A binder for this site has to solve two chemical problems at once. The largely helical surface offers aromatic and aliphatic side chains, which favor burial away from water, but they lie among acidic and basic groups, which are costly to bury without a partner. The target is a TIGR04540 family protein from Bacilli, possibly a single domain of it, and the binder is a nanobody. All structures and outcomes here are computed, so every change in binding is a prediction rather than a measurement.

The target sequence: MDFRRFYRTQRELGTAINEIIDAYWAEQLNDQQLSEKVKSIYKWNQEKLMKEQDFTTVIRQMCGKRRLKIVKDVLNNTEKA

The starting nanobody: QVQLVETGGGLVQPGGSLKLSCAASGSISSFSGMGWYRQAPGKQRELVATMDSDGDTDSEDSVKGRFTISRDNAKNTVYLQMNSLKPEDTAVYYCNALKVDSDVSRYWGQGTQVTVSS

Predicted starting complex, target first:
Amino acid sequence: MDFRRFYRTQRELGTAINEIIDAYWAEQLNDQQLSEKVKSIYKWNQEKLMKEQDFTTVIRQMCGKRRLKIVKDVLNNTEKA
Amino acid sequence: QVQLVETGGGLVQPGGSLKLSCAASGSISSFSGMGWYRQAPGKQRELVATMDSDGDTDSEDSVKGRFTISRDNAKNTVYLQMNSLKPEDTAVYYCNALKVDSDVSRYWGQGTQVTVSS
């Protein structure tokens, strides 16, 4: 599983988000890795990820509510070190 | 700390049903997600079903259509309804909760044994 910081398209970004969340549930990523990878996705891909304080339509359709709830909680609740 | 306690396991014949309960020490609506896992002897623990704080669920292919995750927020309890049980469902079943506040944290129960024998 290969995770980059920047993705060229929203579809590539959505696939990466799904892989991160699914790997976390499969116990292939630990708690800190989940947090770090989600924050990296946000930092380097904001315009593909977010529009007007919500996820873009492509990301919502690809990732679904269950995965994006976790992404949202990580971004909203955890503080930057 | 969040504490999780599983109950409802036992011995059941193939084709039977069981409903597992996972009681949480805190409000389950505050969790970012909850899940059920199982571990058969000599095998890796595997995910069975997940649910988010809004009640959206998913089940793994091996149990899809037979197992249903649900919750009762007033009782702070998550359930796993298991129908059409097969001997290969024999395992220790674990409840898991994901809480995301200032940190990401996962909590595990001690597990409950489910045995499906002919």

Numbering runs sequentially along each chain and follows no antibody scheme. In the starting model, the nanobody's framework residues Y37 and L47, with T50 of CDR2 and L98 and R106 of CDR3, gather around the target's W25. Aspartates in CDR2 face the target's K65 and R66, while CDR3 reaches its D31 and the stretch from I70 to T78. Each mutant is made from, and compared with, the best design so far, called the template.

The first mutation is S to A at position 102, where the CDR3 serine only grazes the target's N77, T78 and E79. Predicted binding is essentially unchanged, and the template stays. Alanine brushes the same residues, suggesting that the hydroxyl contributes little.

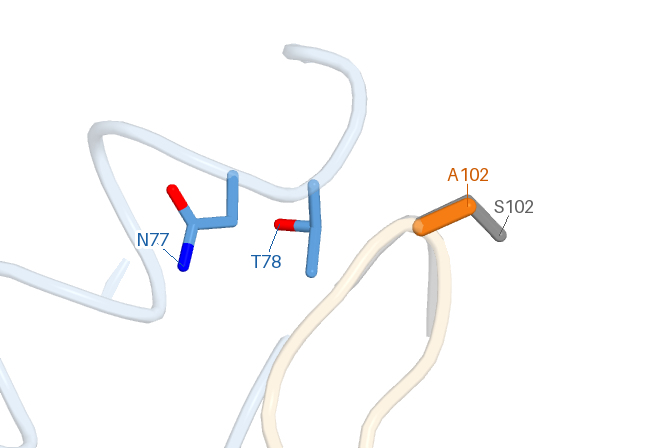
S to A at position 102 near the target's N77 and T78, with the old side chain gray, the new one orange and target residues blue. Throughout, dashed lines are the polar contacts of just the one model drawn; a bond that most other predictions lack is treated as absent in the text.

In CDR1, S32 rests against the target's D73 and hydrogen-bonds to it. Changing S to R at position 32 gives a far poorer predicted binder. No reliable complex emerges, so there are no new contacts to inspect. Arginine complements aspartate in charge, but may be too long for this spot.

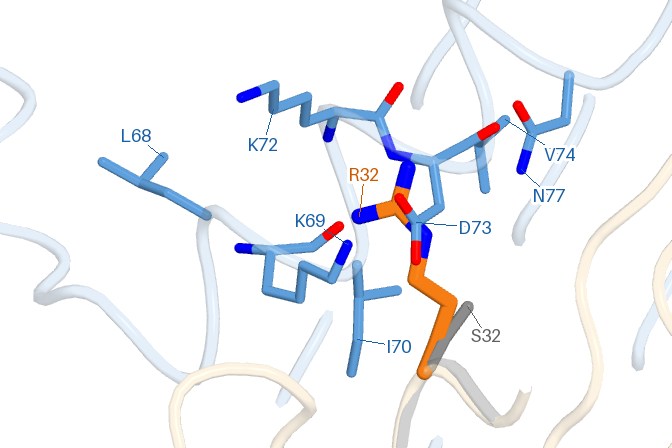
S to R at position 32, overlaid on the template's pose, with the target's K69, I70 and D73.

The nanobody's R106 lies against the target's Y24 and W25, hydrogen-bonds to the backbone of Y24, and makes a backbone hydrogen bond with D31. R to I at position 106 is computed to be strongly unfavorable, and the binder's placement becomes uncertain. Isoleucine is nonpolar enough for aromatic neighbors, but probably cannot replace arginine's reach and hydrogen-bond donors.

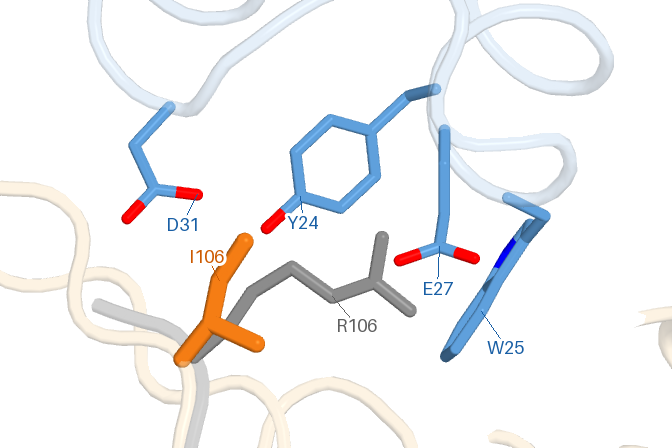
R to I at position 106, overlaid on the template's pose, with the target's Y24, W25, E27 and D31.

Next comes S to K at position 53, a CDR2 residue in marginal contact with the target's K69. This mutant is far inferior by the score and has no dependable binding geometry. A likely cause is repulsion between the new lysine and that basic part of the target.

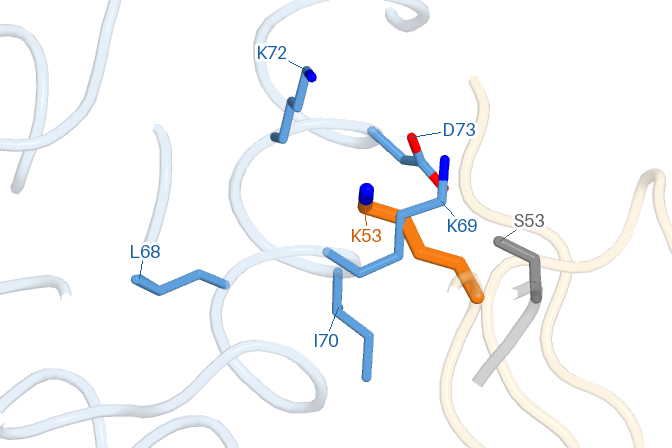
S to K at position 53, overlaid on the template's pose, near the target's K69, K72 and D73.

G33 in CDR1 has no side chain and hardly reaches the target's W25. With G to Y at position 33, the design is about level by the score, so glycine stays. The ring packs against the target's W25 and I70, S53 gains a hydrogen bond to K69, and R106 gains bonds to the L29 backbone and D31. However, the nanobody's T50 and L98 lose W25, and D52 loses R66. The gains and losses plausibly cancel.

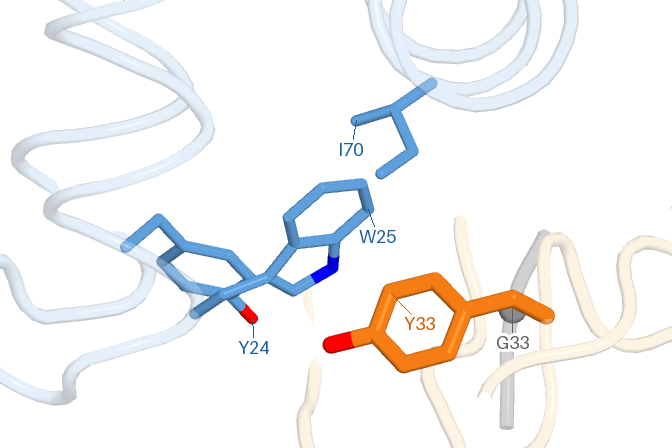
G to Y at position 33, with the target's Y24, W25 and I70.

V104 in CDR3 sits against the target's D31. The mutation V to D at position 104 makes a much poorer predicted binder, for which no trustworthy pose is found. Placing one carboxylate against another probably adds repulsion while removing nonpolar packing.

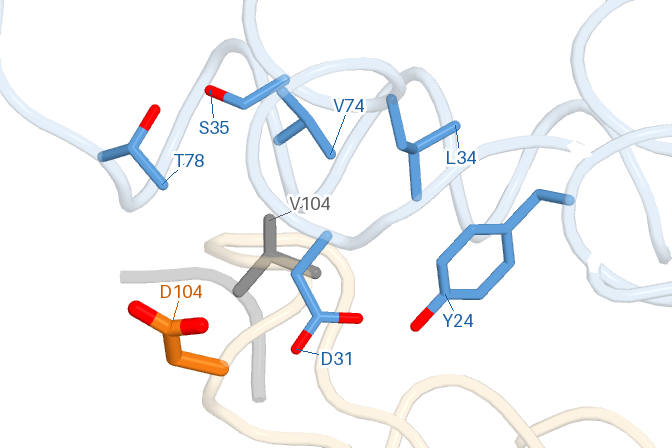
V to D at position 104, overlaid on the template's pose, with the target's Y24, D31 and L34.

K to E at position 99 reverses the charge of a CDR3 residue with no consistent target contact. The change is computed to be highly unfavorable, leaving the complex poorly defined. Direct contacts do not explain this. The lysine might support the loop's shape or offset nearby acidic groups.

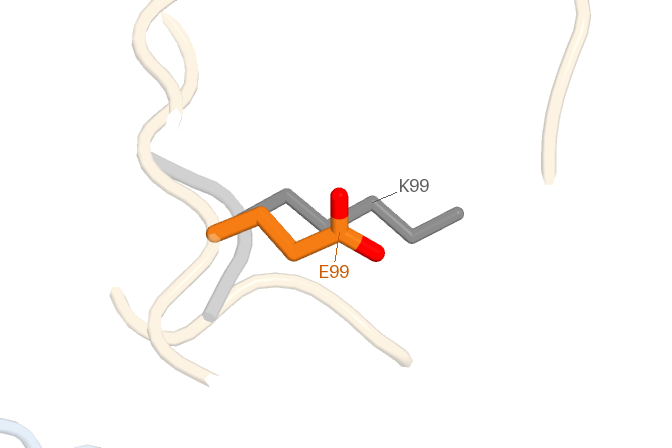
K to E at position 99, overlaid on the template's pose, with no target residue close enough to draw.

Another mutant has G to F at position 33, again replacing the glycine at the edge of the target's W25. It is inferior by the score and is not kept. Phenylalanine meets W25 and I70, and the nanobody adds contacts from T50 to R66, V100 to N77 and R106 to L29. As with tyrosine, T50 and L98 lose W25 and D52 loses R66. On this template, a ring seems to displace existing packing, and this one does not recruit the bonds to K69 and D31 seen with tyrosine.

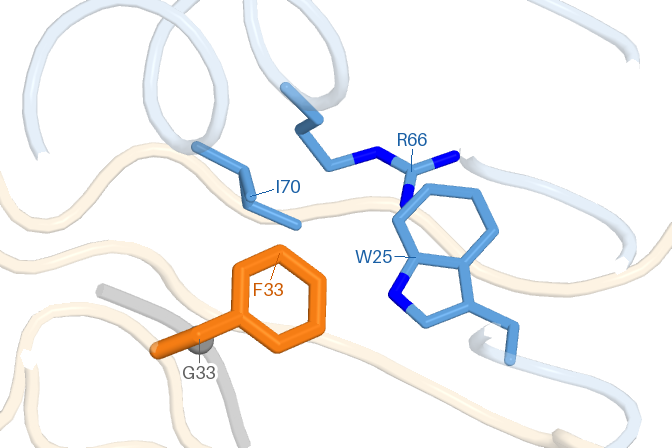
G to F at position 33, with the target's W25, R66 and I70.

At the base of CDR3, N96 makes only glancing contact with the target's W25. N to G at position 96 yields a far poorer predicted binder. Glycine has no stable target contact, although R106 gains a salt bridge to D31. So small a contact change does not account for the drop; added flexibility at the loop's foundation might.

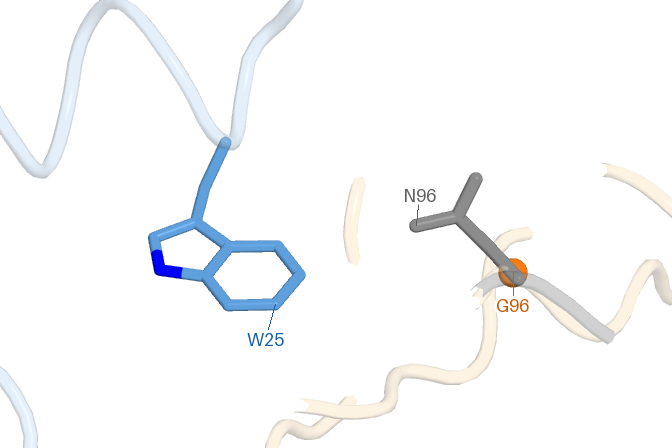
N to G at position 96, beside the target's W25.

R to N at position 106 replaces the arginine that engages the target's Y24, W25 and D31. By the score it is far inferior, and no convincing complex forms. Since both a polar and a nonpolar replacement fare badly, arginine's combination of length, charge and flat hydrogen-bonding head is probably what matters.

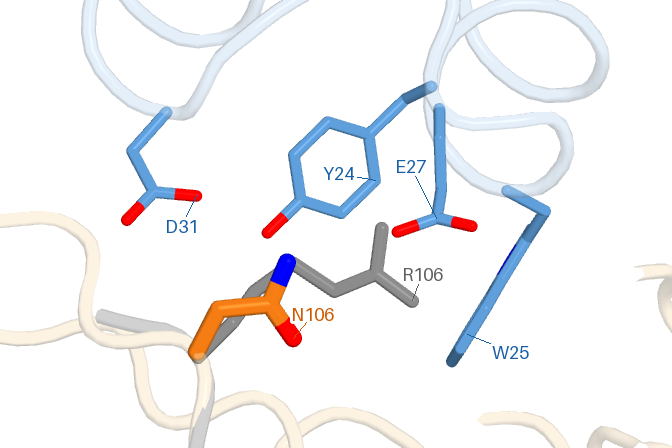
R to N at position 106, overlaid on the template's pose, with the target's Y24, W25, E27 and D31.

V100 in CDR3 packs against the target's D73 and V74 and makes a backbone hydrogen bond with N77. V to I at position 100 is computed to be favorable, and this mutant becomes the template. Isoleucine keeps those contacts and also reaches I70. Elsewhere, R106 gains a hydrogen bond to the L29 backbone and a salt bridge to D31, while S32 stops packing on D73 and L98 on W25. The extra carbon probably fills nonpolar space while preserving valine's branched shape.

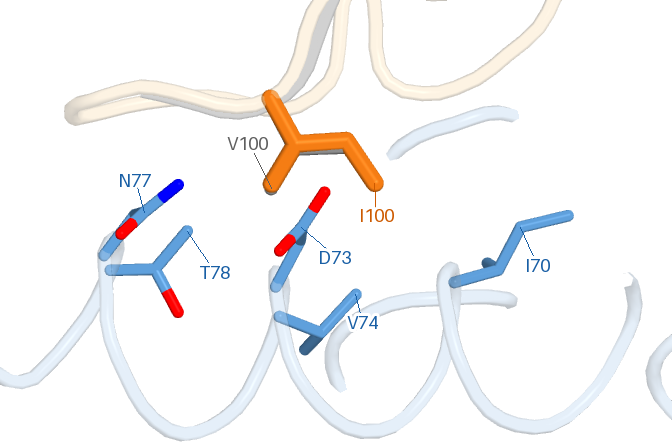
V to I at position 100, with the target's I70, D73, V74, N77 and T78.

With I100 in place, G33 has no regular contact with the target, and G to F at position 33 is tried in this setting. The result is a better predicted binder and the new template. The ring now lies against the target's W25, R66, K69 and I70. The nanobody's L98 regains W25, and D56 adds a salt bridge to K65 and a backbone hydrogen bond with R66, though D52 loses its packing on R66 and D58 its salt bridge there.

This same mutation was unfavorable alongside V100. Isoleucine, which also touches I70, may seat the binder so that the ring adds to its neighbors' packing instead of displacing it. A mutation's value can depend on the template that receives it.

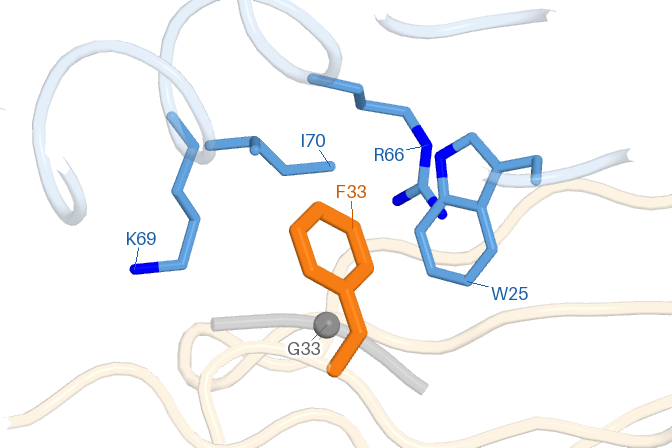
G to F at position 33 on the I100 template, with the target's W25, R66, K69 and I70.

On the template carrying F33 and I100, S32 still hydrogen-bonds to the target's D73. Here S to R at position 32 is inferior by the score, less severely than before, and is not kept. Arginine forms a salt bridge with D73 and presses against K69. That target lysine gains salt bridges to the nanobody's D52, D54 and D56, but loses its packing with F33 and D52 and its hydrogen bond to S53. The bulky arginine seems to disturb a well-fitted lysine, at a cost that new ion pairs do not repay.

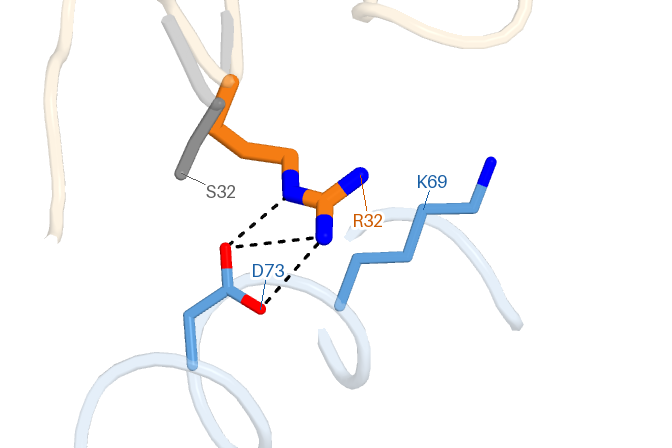
S to R at position 32, with the target's K69 and D73.

S to Y at position 32 offers a different hydroxyl in place of the serine bonded to the target's D73. This is computed to be very unfavorable, and the pose cannot be assigned with confidence. Together with the arginine mutants, it suggests there is little room here.

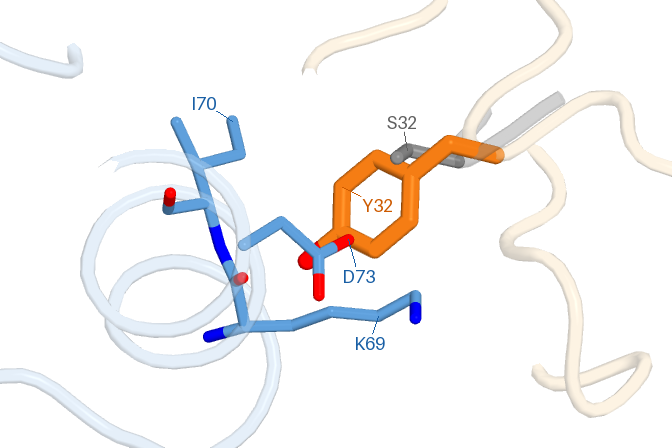
S to Y at position 32, overlaid on the template's pose, with the target's K69, I70 and D73.

S105 in CDR3 just skims the target's D31. S to T at position 105 is computed to be about neutral, and serine is retained. Threonine touches D31 just as lightly, so its added methyl apparently finds nothing useful to do.

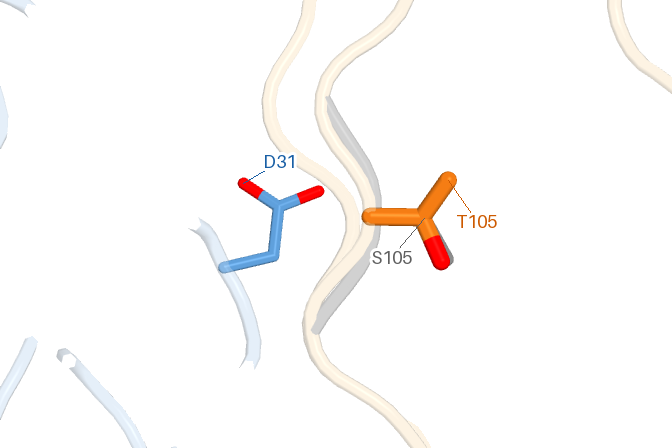
S to T at position 105, beside the target's D31.

The CDR3 residue L98 nestles among the target's Y24, W25 and I70. Changing L to F at position 98 produces a much poorer predicted binder, with no well-defined docking. Both side chains are hydrophobic, so shape is the likely problem: a rigid ring may not fit where leucine does.

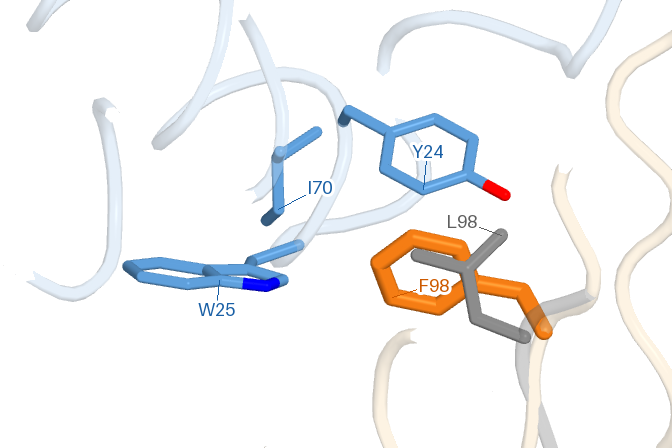
L to F at position 98, overlaid on the template's pose, with the target's Y24, W25 and I70.

S to Y at position 105 enlarges the serine lying at the fringe of the target's D31. The mutant is far inferior by the score. Tyrosine still scarcely meets D31, but across the interface F33 loses R66 and K69 and T50 loses W25, while D58 regains its salt bridge to R66. Because threonine is tolerated, the larger ring may be shifting the loop or the whole binder, though its own contacts do not show how.

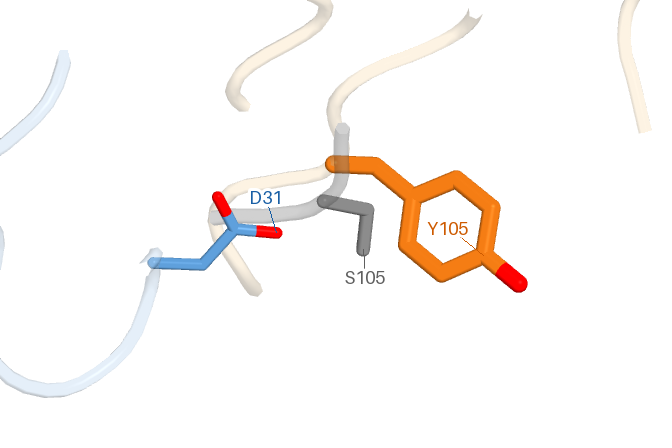
S to Y at position 105, beside the target's D31.

In CDR2, D56 forms a salt bridge with the target's K65 and a backbone hydrogen bond with R66. D to G at position 56 is computed to be unfavorable, and the template stands. Glycine only brushes R66. Although D58 recovers its salt bridge to R66, F33 loses R66 and K69, and T50 loses W25. The aspartate probably helps hold the basic patch in position for the neighboring packing.

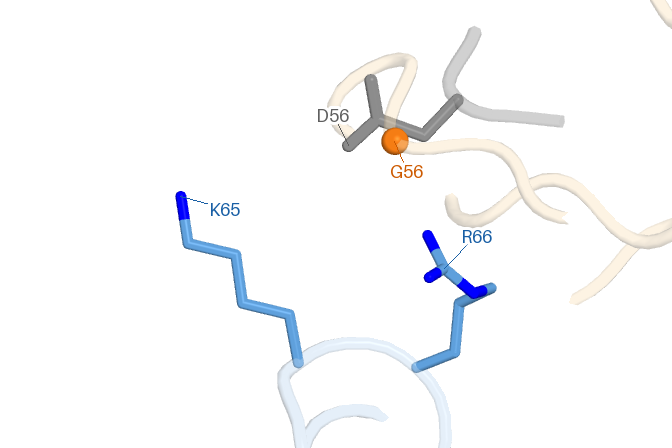
D to G at position 56, with the target's K65 and R66.

The best design overall carries V to I at position 100 and G to F at position 33. It is a far better predicted binder than the starting nanobody, and its interface is modelled with confidence.

Its sequence: QVQLVETGGGLVQPGGSLKLSCAASGSISSFSFMGWYRQAPGKQRELVATMDSDGDTDSEDSVKGRFTISRDNAKNTVYLQMNSLKPEDTAVYYCNALKIDSDVSRYWGQGTQVTVSS

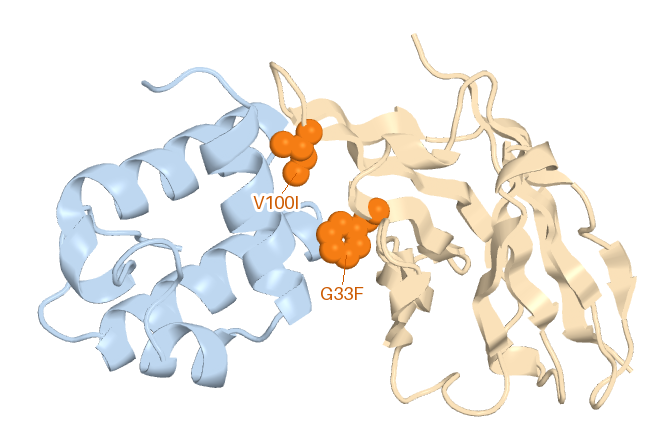
The final complex, with the target pale blue, the nanobody pale orange and the side chains that differ from the start as orange spheres.

For this target, the predictions favor closely fitted nonpolar packing over its Y24, W25, I70 and V74. The nanobody supplies this with leucine at position 98, isoleucine at 100 and phenylalanine at 33, the last helping only once I100 is present. Y37, L47 and T50 complete the surroundings of W25.

Around that core, the predictions favor arginine at binder position 106 for the target's Y24, L29 and D31, a small serine at 32 for D73, and an acidic CDR2, notably D56, facing K65, R66 and K69. The nanobody's R45 also pairs with the target's E27, though it goes untested. N96 and K99 are best kept despite having little direct contact, while positions 102 and 105 accept the small substitutions tried. The changes to avoid are added bulk at 32, 98 or 105, a positive charge at 53 beside the target's K69, and a negative charge at 104 beside its D31.